Mutating a minibinder against a bacterial putative acyl carrier protein

The target is a putative acyl carrier protein from bacteria: MNTPLSKDDTRRQVLRILGEIAPEADTTSLRPDVSFRDQLDLDSMDFLNFVVALHKEFHIEIPEADYPKYMTLNGCLTQLSAARS

The starting binder: SEARRRRRRRLRRFLGAGRAFIERFPEEVEGLPEVQEVLRRPLEELDFWSVARVAIRLHPLVERVRERLRRANGGPPQ

Modelled complex:
Amino acid sequence: MNTPLSKDDTRRQVLRILGEIAPEADTTSLRPDVSFRDQLDLDSMDFLNFVVALHKEFHIEIPEADYPKYMTLNGCLTQLSAARS
Amino acid sequence: SEARRRRRRRLRRFLGAGRAFIERFPEEVEGLPEVQEVLRRPLEELDFWSVARVAIRLHPLVERVRERLRRANGGPPQ
């Protein structure tokens, strides 16, 4: 059983990864229920890099059906909390 | 903007490299007809999720081939 990160730790890691992928992006005012595409102008290659980084950081496999759920901060927090199960 | 233009150039390079990859290593994508179909389409016909799914599926295949070539001769071509 994996020890879960706190919600605050998970948020920090997701925001760090986003900042590495899109260093021109302002992640300090990110709206948590709005798509990263709309707020950060991410493209498909940015999303690839994001999924790769999430896999590496959180040791998860993300089903294709769940990809859109990872396009908001709250979606990431929900999905990454559930993945520890 | 300059970031948007850079991203667009990166995407064109990815699609070109992906096409070259499936031509050179067809066995790696034999069970993935969707990947092959997306890579044959012009950039104008592709949407965000079509490209993202292909990129994510292709990523480990490219890494596997790169690792195999690295062991054999010290690194794959870019």
């Amino acid at each position: 059983m994996n020890t879960p990160l706190s919600k605050d730790d998970t948020r920090r890691q997701v925001l760090r990864i986003l900042g590495e992928i899109a260093p021109e992006a302002d992640t300090t005012s990110l709206r948590p229920d709005v798509s990263f595409r709309d707020q950060l102008d991410l493209d498909s290659m940015d999303f690839l890099n994001f999924v790769v980084a999430l896999h590496k950081e959180f040791h998860i496999e993300i089903p294709e059906a769940d990809y859109p759920k990872y396009m908001t901060l709250n979606g990431c927090l929900t999905q990454l909390s559930a993945a520890r199960s | 903007s300059e970031a948007r233009r850079r991203r667009r150039r990166r995407l064109r390079r990815f699609l070109g490299a992906g096409r070259a990859f499936i031509e050179r290593f067809p066995e790696e994508v034999e069970g993935l007809p969707e990947v092959q179909e997306v890579l044959r389409r012009p950039l104008e016909e592709l949407d965000f999720w079509s490209v993202a799914r292909v990129a994510i599926r292709l990523h480990p295949l490219v890494e596997r081939v790169r690792e195999r070539l690295r062991r054999a001769n010290g690194g794959p071509p870019q």

All structures here are computed, and each verdict on binding comes from a predicted interface score, not a measurement.

1. F25H changes a binder loop residue that has no steady contact with the target. Predicted affinity is essentially unchanged, and the starting design remains the parent sequence. His25 does not engage the target either, which probably explains the tolerance.

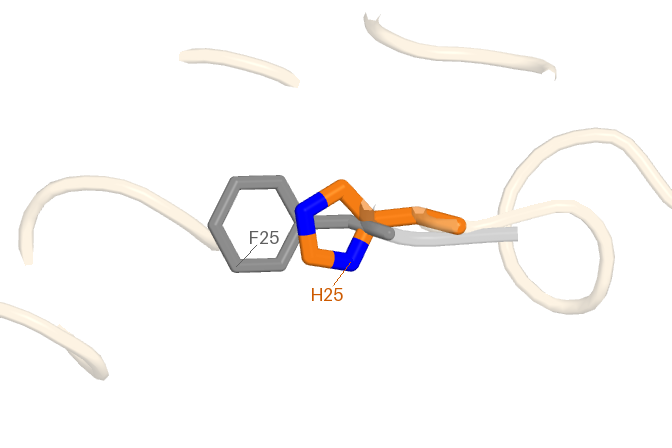
F25H, with the old side chain gray and the new one orange; target residues, blue in close-ups, are too distant to appear. Here and below, any dashes link polar atoms that lie close in one sampled model; only those that persist from model to model count as bonds in the text.

2. R4K+R7E+F48Y+I56T alters two binder helices. Arg4 forms a salt bridge with target Asp41, and Arg7 with target Glu24 and Asp46, while Phe48 and Ile56 pack around target Phe47. The result is a large predicted loss, with no reliable binding pose. Glu7 may be repelled by the acidic surface, but no one mutation can be blamed.

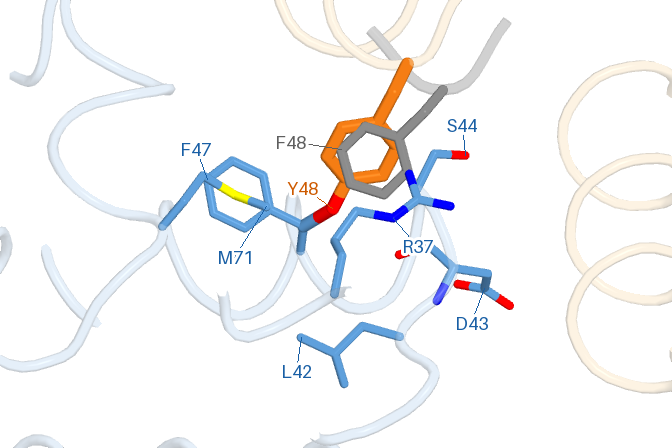
F48Y beside target Arg37, Asp43, Ser44 and Phe47.

3. W49L replaces a tryptophan in binder helix 3 that lies against target Phe47, Tyr67, Pro68 and Met71. Predicted affinity decreases. Leu49 still reaches the proline and methionine but loses both aromatic partners, suggesting that it is too small to span this hydrophobic patch.

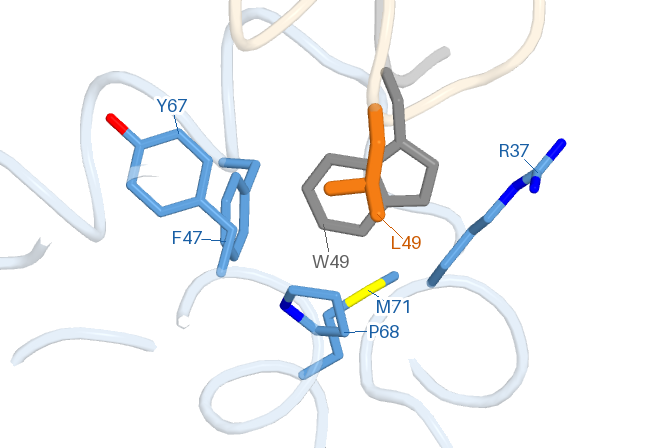
W49L among target Phe47, Tyr67, Pro68 and Met71.

4. F14L removes a ring in binder helix 1 that rests on target Met45. This candidate is far inferior by the score and cannot be placed with confidence. A flat aromatic face may suit the methionine better than a branched aliphatic side chain does.

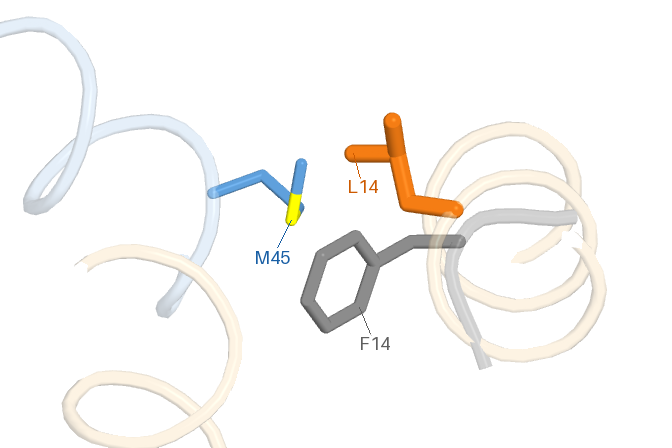
F14L overlaid on the parent's pose, next to target Met45.

5. I56Y changes a helix 3 residue nestled among target Phe47, Leu48, Val51 and Tyr67. Predicted affinity decreases sharply, and the binding mode becomes uncertain. Tyrosine is probably too long and rigid for a space that accommodates isoleucine.

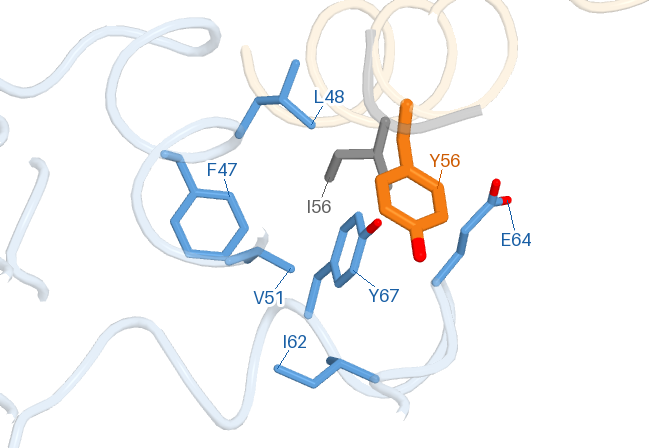
I56Y among target Phe47, Leu48, Val51 and Tyr67.

6. L61I swaps isomers at a helix 3 position with no persistent target contact. A large predicted gain follows, and this candidate becomes the parent sequence. Ile61 also stays off the target, so the contacts do not explain the gain; a change in the binder's own packing is one possibility.

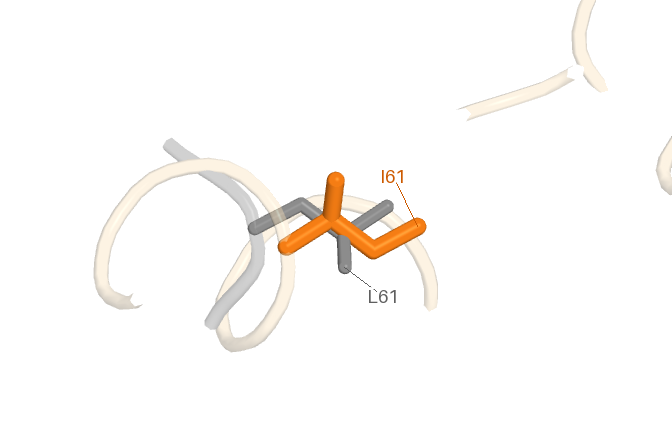
L61I, with no target residue near enough to draw.

7. R53S shortens a helix 3 arginine that lies along target Glu64. By the score, the candidate is far inferior to the new parent sequence. Ser53 hydrogen-bonds to that glutamate, but binder Ile56 loses touch with target Val51. The new bond apparently cannot make up for arginine's reach and positive charge.

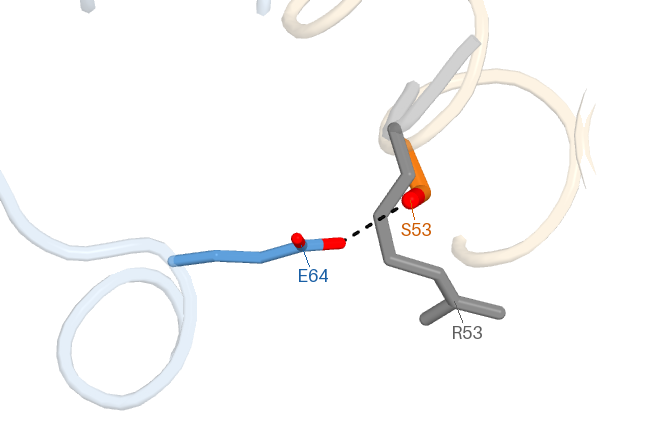
R53S facing target Glu64.

8. F48Q replaces a helix 3 phenylalanine that contacts target Arg37, Asp43, Ser44, Phe47 and Met71, with a backbone hydrogen bond to Ser44. The predicted loss is large, and no dependable pose emerges. Glutamine offers the same backbone, so the missing ring is the likelier cause.

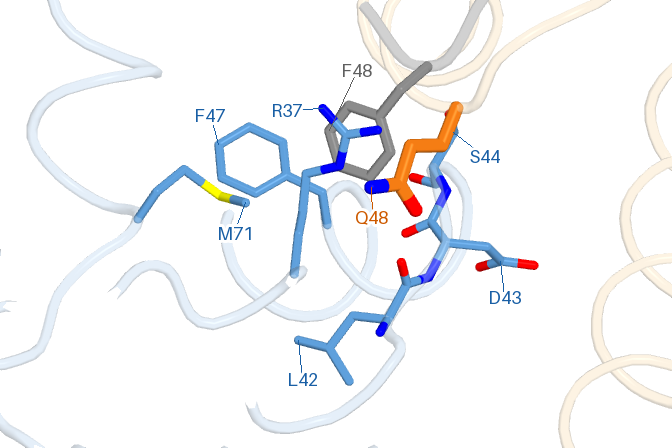
F48Q overlaid on the parent's pose, near target Arg37, Ser44, Phe47 and Met71.

9. I56W puts the largest side chain where the binder's isoleucine meets target Phe47, Leu48, Val51 and Tyr67. Predicted affinity decreases steeply. Trp56 retains only Leu48, while binder Ala52 parts from target Ser44 and binder His59 from target Leu48. The bulky ring seems to wedge helix 3 away from the surface.

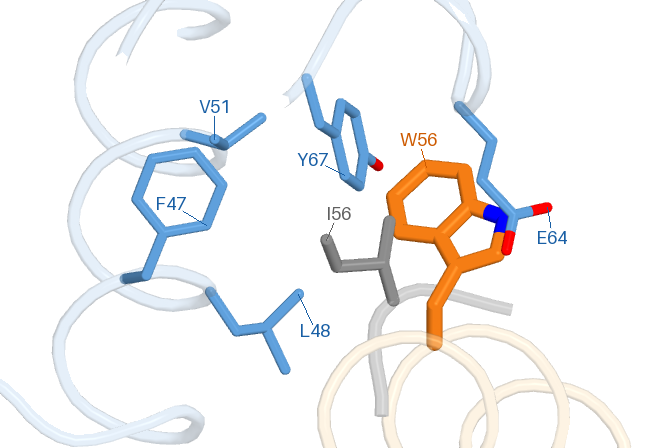
I56W beside target Phe47, Leu48, Val51 and Tyr67.

10. A52Q lengthens a small helix 3 residue that touches target Ser44. This brings a large predicted loss and leaves the binder's placement unresolved. Alanine often lets helices approach closely, and there may be no room here for a long polar side chain.

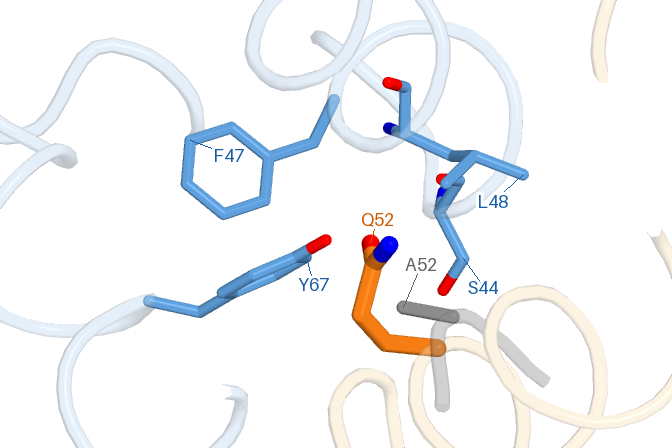
A52Q near target Ser44, Phe47, Leu48 and Tyr67.

11. R7L+F48M+A55G+I56F changes binder Arg7, which pairs with target Glu24 and Asp46, and three helix 3 residues that together cover target Phe47 and Leu48. The candidate is far inferior by the score, with no trustworthy pose. Lost salt bridges, a missing ring, a helix-loosening glycine and crowding at position 56 could each contribute.

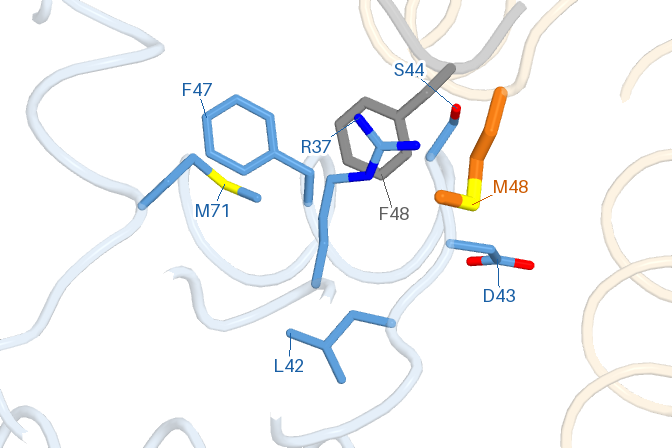
F48M overlaid on the parent's pose, beside target Arg37, Phe47 and Met71.

12. R7Y+G16P+P60R+I61L replaces binder Arg7, which sits against target Glu24, Asp43 and Asp46, and three residues without steady target contacts. Predicted affinity decreases greatly, and the complex cannot be modelled with confidence. Pro16 may disrupt helix 1, and I61L undoes an earlier gain, so this says little about Tyr7 itself.

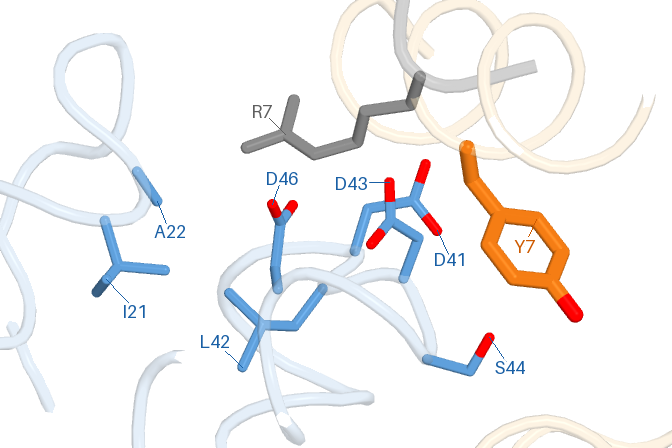
R7Y near target Asp41, Asp43, Ser44 and Asp46.

13. W49Q substitutes an amide for the binder ring that covers target Phe47, Tyr67, Pro68 and Met71. The outcome is a large predicted loss without a reliable pose. Leucine kept part of this packing, whereas glutamine probably lacks both the breadth and the nonpolar character needed.

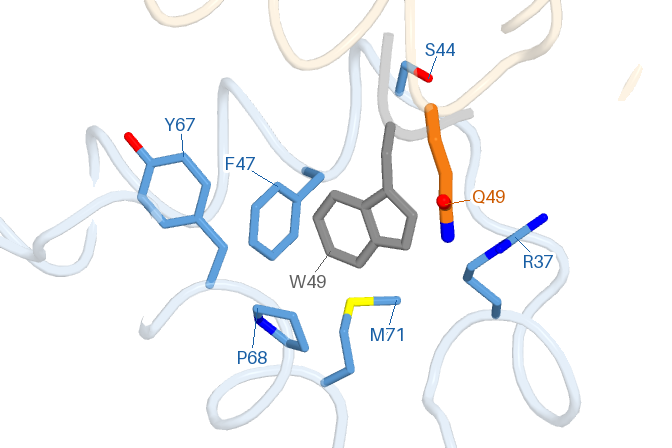
W49Q overlaid on the parent's pose, among target Phe47, Tyr67, Pro68 and Met71.

14. W49D presents a short, charged side chain to the same hydrophobic target patch. Predicted affinity decreases sharply, and the binder's position is uncertain. Besides removing the ring, the mutation would likely force a carboxylate to shed water against a nonpolar surface, which is costly.

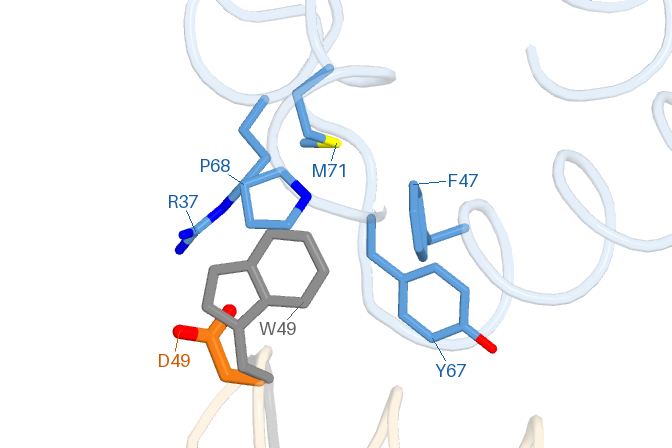
W49D overlaid on the parent's pose, near target Phe47, Tyr67, Pro68 and Met71.

15. R7Y+F14L+R41K+E63Q alters the binder's link to target Glu24 and Asp46, its ring on target Met45, and two residues off the interface. The predicted loss is large. Tyr7 touches only target Asp43, although Leu14 still reaches Met45. Binder Ala3, Arg4 and Ala52 also lose their respective target partners, Glu24, Asp41 and Ser44. F14L is a plausible contributor, having done badly alone.

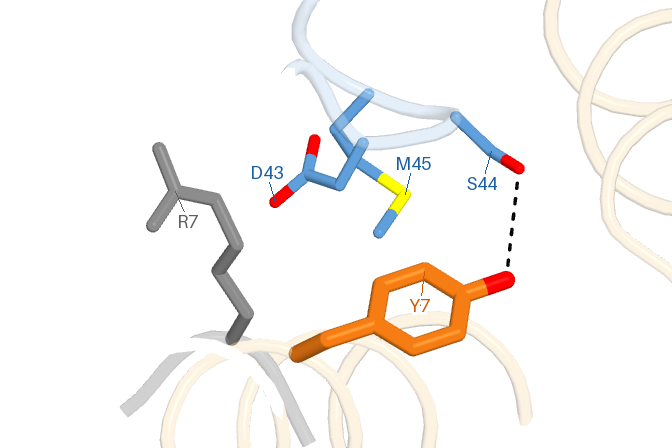
R7Y with the old binder overlaid on the new pose, beside target Asp43, Ser44 and Met45.

16. F48N places a short amide where the binder's phenylalanine spans target Arg37, Asp43, Ser44, Phe47 and Met71. This candidate is far inferior by the score and yields no convincing pose. As with glutamine, a polar group seems unable to stand in for the broad ring.

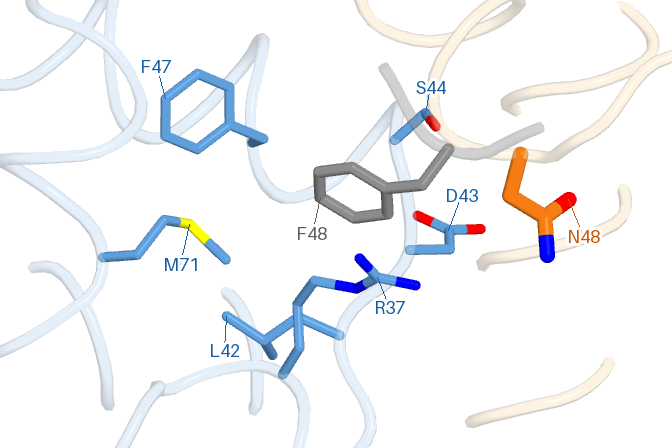
F48N overlaid on the parent's pose, near target Arg37, Asp43, Ser44 and Phe47.

17. A3L+F48Q+A52K+R57N changes binder Ala3 beside target Glu24, binder Phe48 and Ala52 around target Ser44, and binder Arg57, which forms a salt bridge with target Glu64. Predicted affinity decreases greatly, leaving no dependable pose. F48Q alone did as much, so the other effects cannot be read.

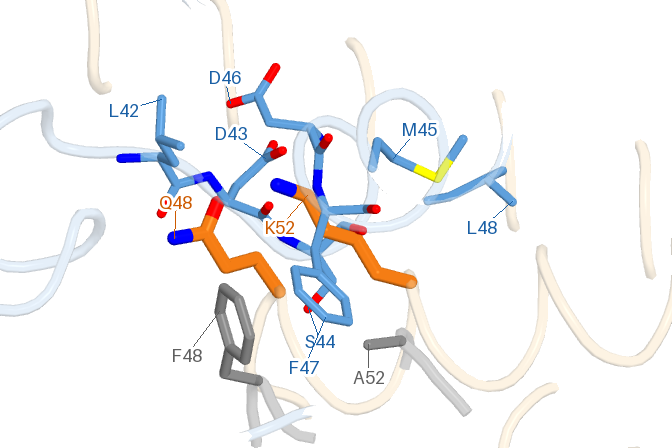
F48Q+A52K overlaid on the parent's pose, near target Ser44, Phe47 and Leu48.

18. P60L replaces a proline in binder helix 3 that makes no lasting target contact. Predicted affinity increases, and this candidate becomes the parent sequence. Leu60 stays off the target too, but binder Phe14 now reaches target Leu48, while binder Ala3 leaves target Glu24. Proline cannot donate a backbone hydrogen bond, so replacing it may regularize the helix and adjust how the binder sits.

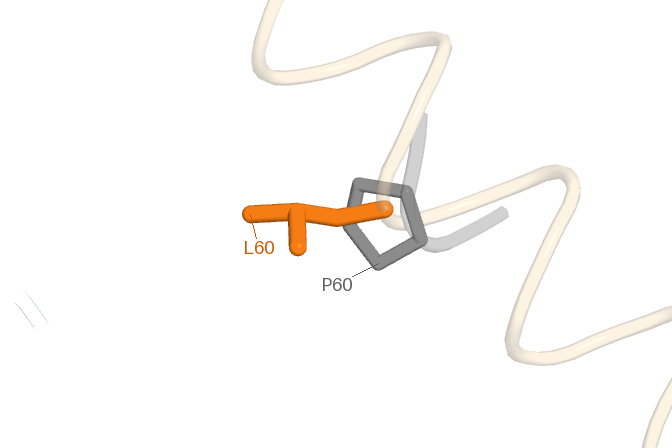
P60L, with no target residue within drawing range.

19. R7Y+L15K+I22V+S50T changes three binder residues without steady target contacts, along with Arg7, which bonds to the backbone of target Ile21, pairs with Glu24 and Asp46, and touches Asp43. The candidate is superior by the score and is carried forward. Tyr7 lies across target Asp43, Ser44 and Met45. Binder Arg6 gains a salt bridge with target Asp46, and binder Phe48 adds target Leu42, while binder Ala52 leaves target Ser44. Arg6 may take over the charge pairing as tyrosine adds packing. However, R7Y also appears in two much poorer candidates and is never tested alone, so the credit belongs to the combination.

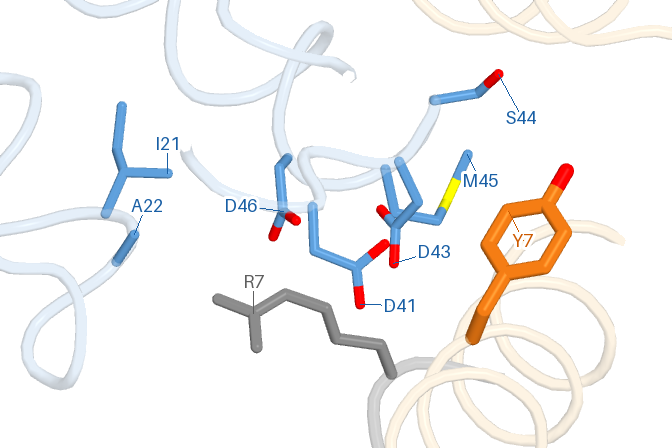
R7Y beside target Asp43, Ser44, Met45 and Asp46.

The best design is candidate 19, which carries R7Y+L15K+I22V+S50T+P60L+L61I and shows a large predicted gain over the start, with a confidently modelled interface.

Its sequence: SEARRRYRRRLRRFKGAGRAFVERFPEEVEGLPEVQEVLRRPLEELDFWTVARVAIRLHLIVERVRERLRRANGGPPQ

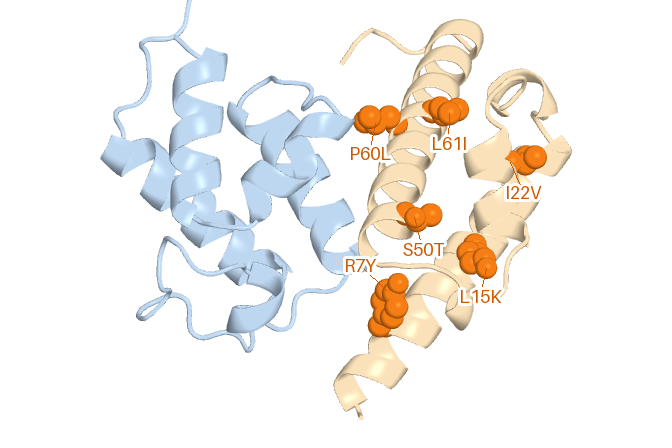
The final complex, with the target pale blue, the binder pale orange and side chains that differ from the start as orange spheres.

The predictions favor a binder whose helix 3 fits closely against the target's hydrophobic surface. Phe48 and Trp49 supply broad rings around target Phe47 and Met71, with Trp49 extending to target Tyr67 and Pro68. Position 56 suits a compact aliphatic residue such as isoleucine, and position 52 a small one such as alanine. From helix 1, aromatic Phe14 covers target Met45 and Leu48.

Around this core, the favored designs meet acidic residues with arginine: binder Arg6 and Arg10 face target Asp43 and Asp46, and binder Arg53 and Arg57 face target Glu64. Binder position 7 can hold arginine or, in the final combination, tyrosine. Away from the contacts, the predictions prefer Leu60 and Ile61. They disfavor polar replacements at binder positions 48 and 49, leucine in place of the rings at 14 and 49, aromatic bulk at 56, a long side chain at 52, and serine at 53.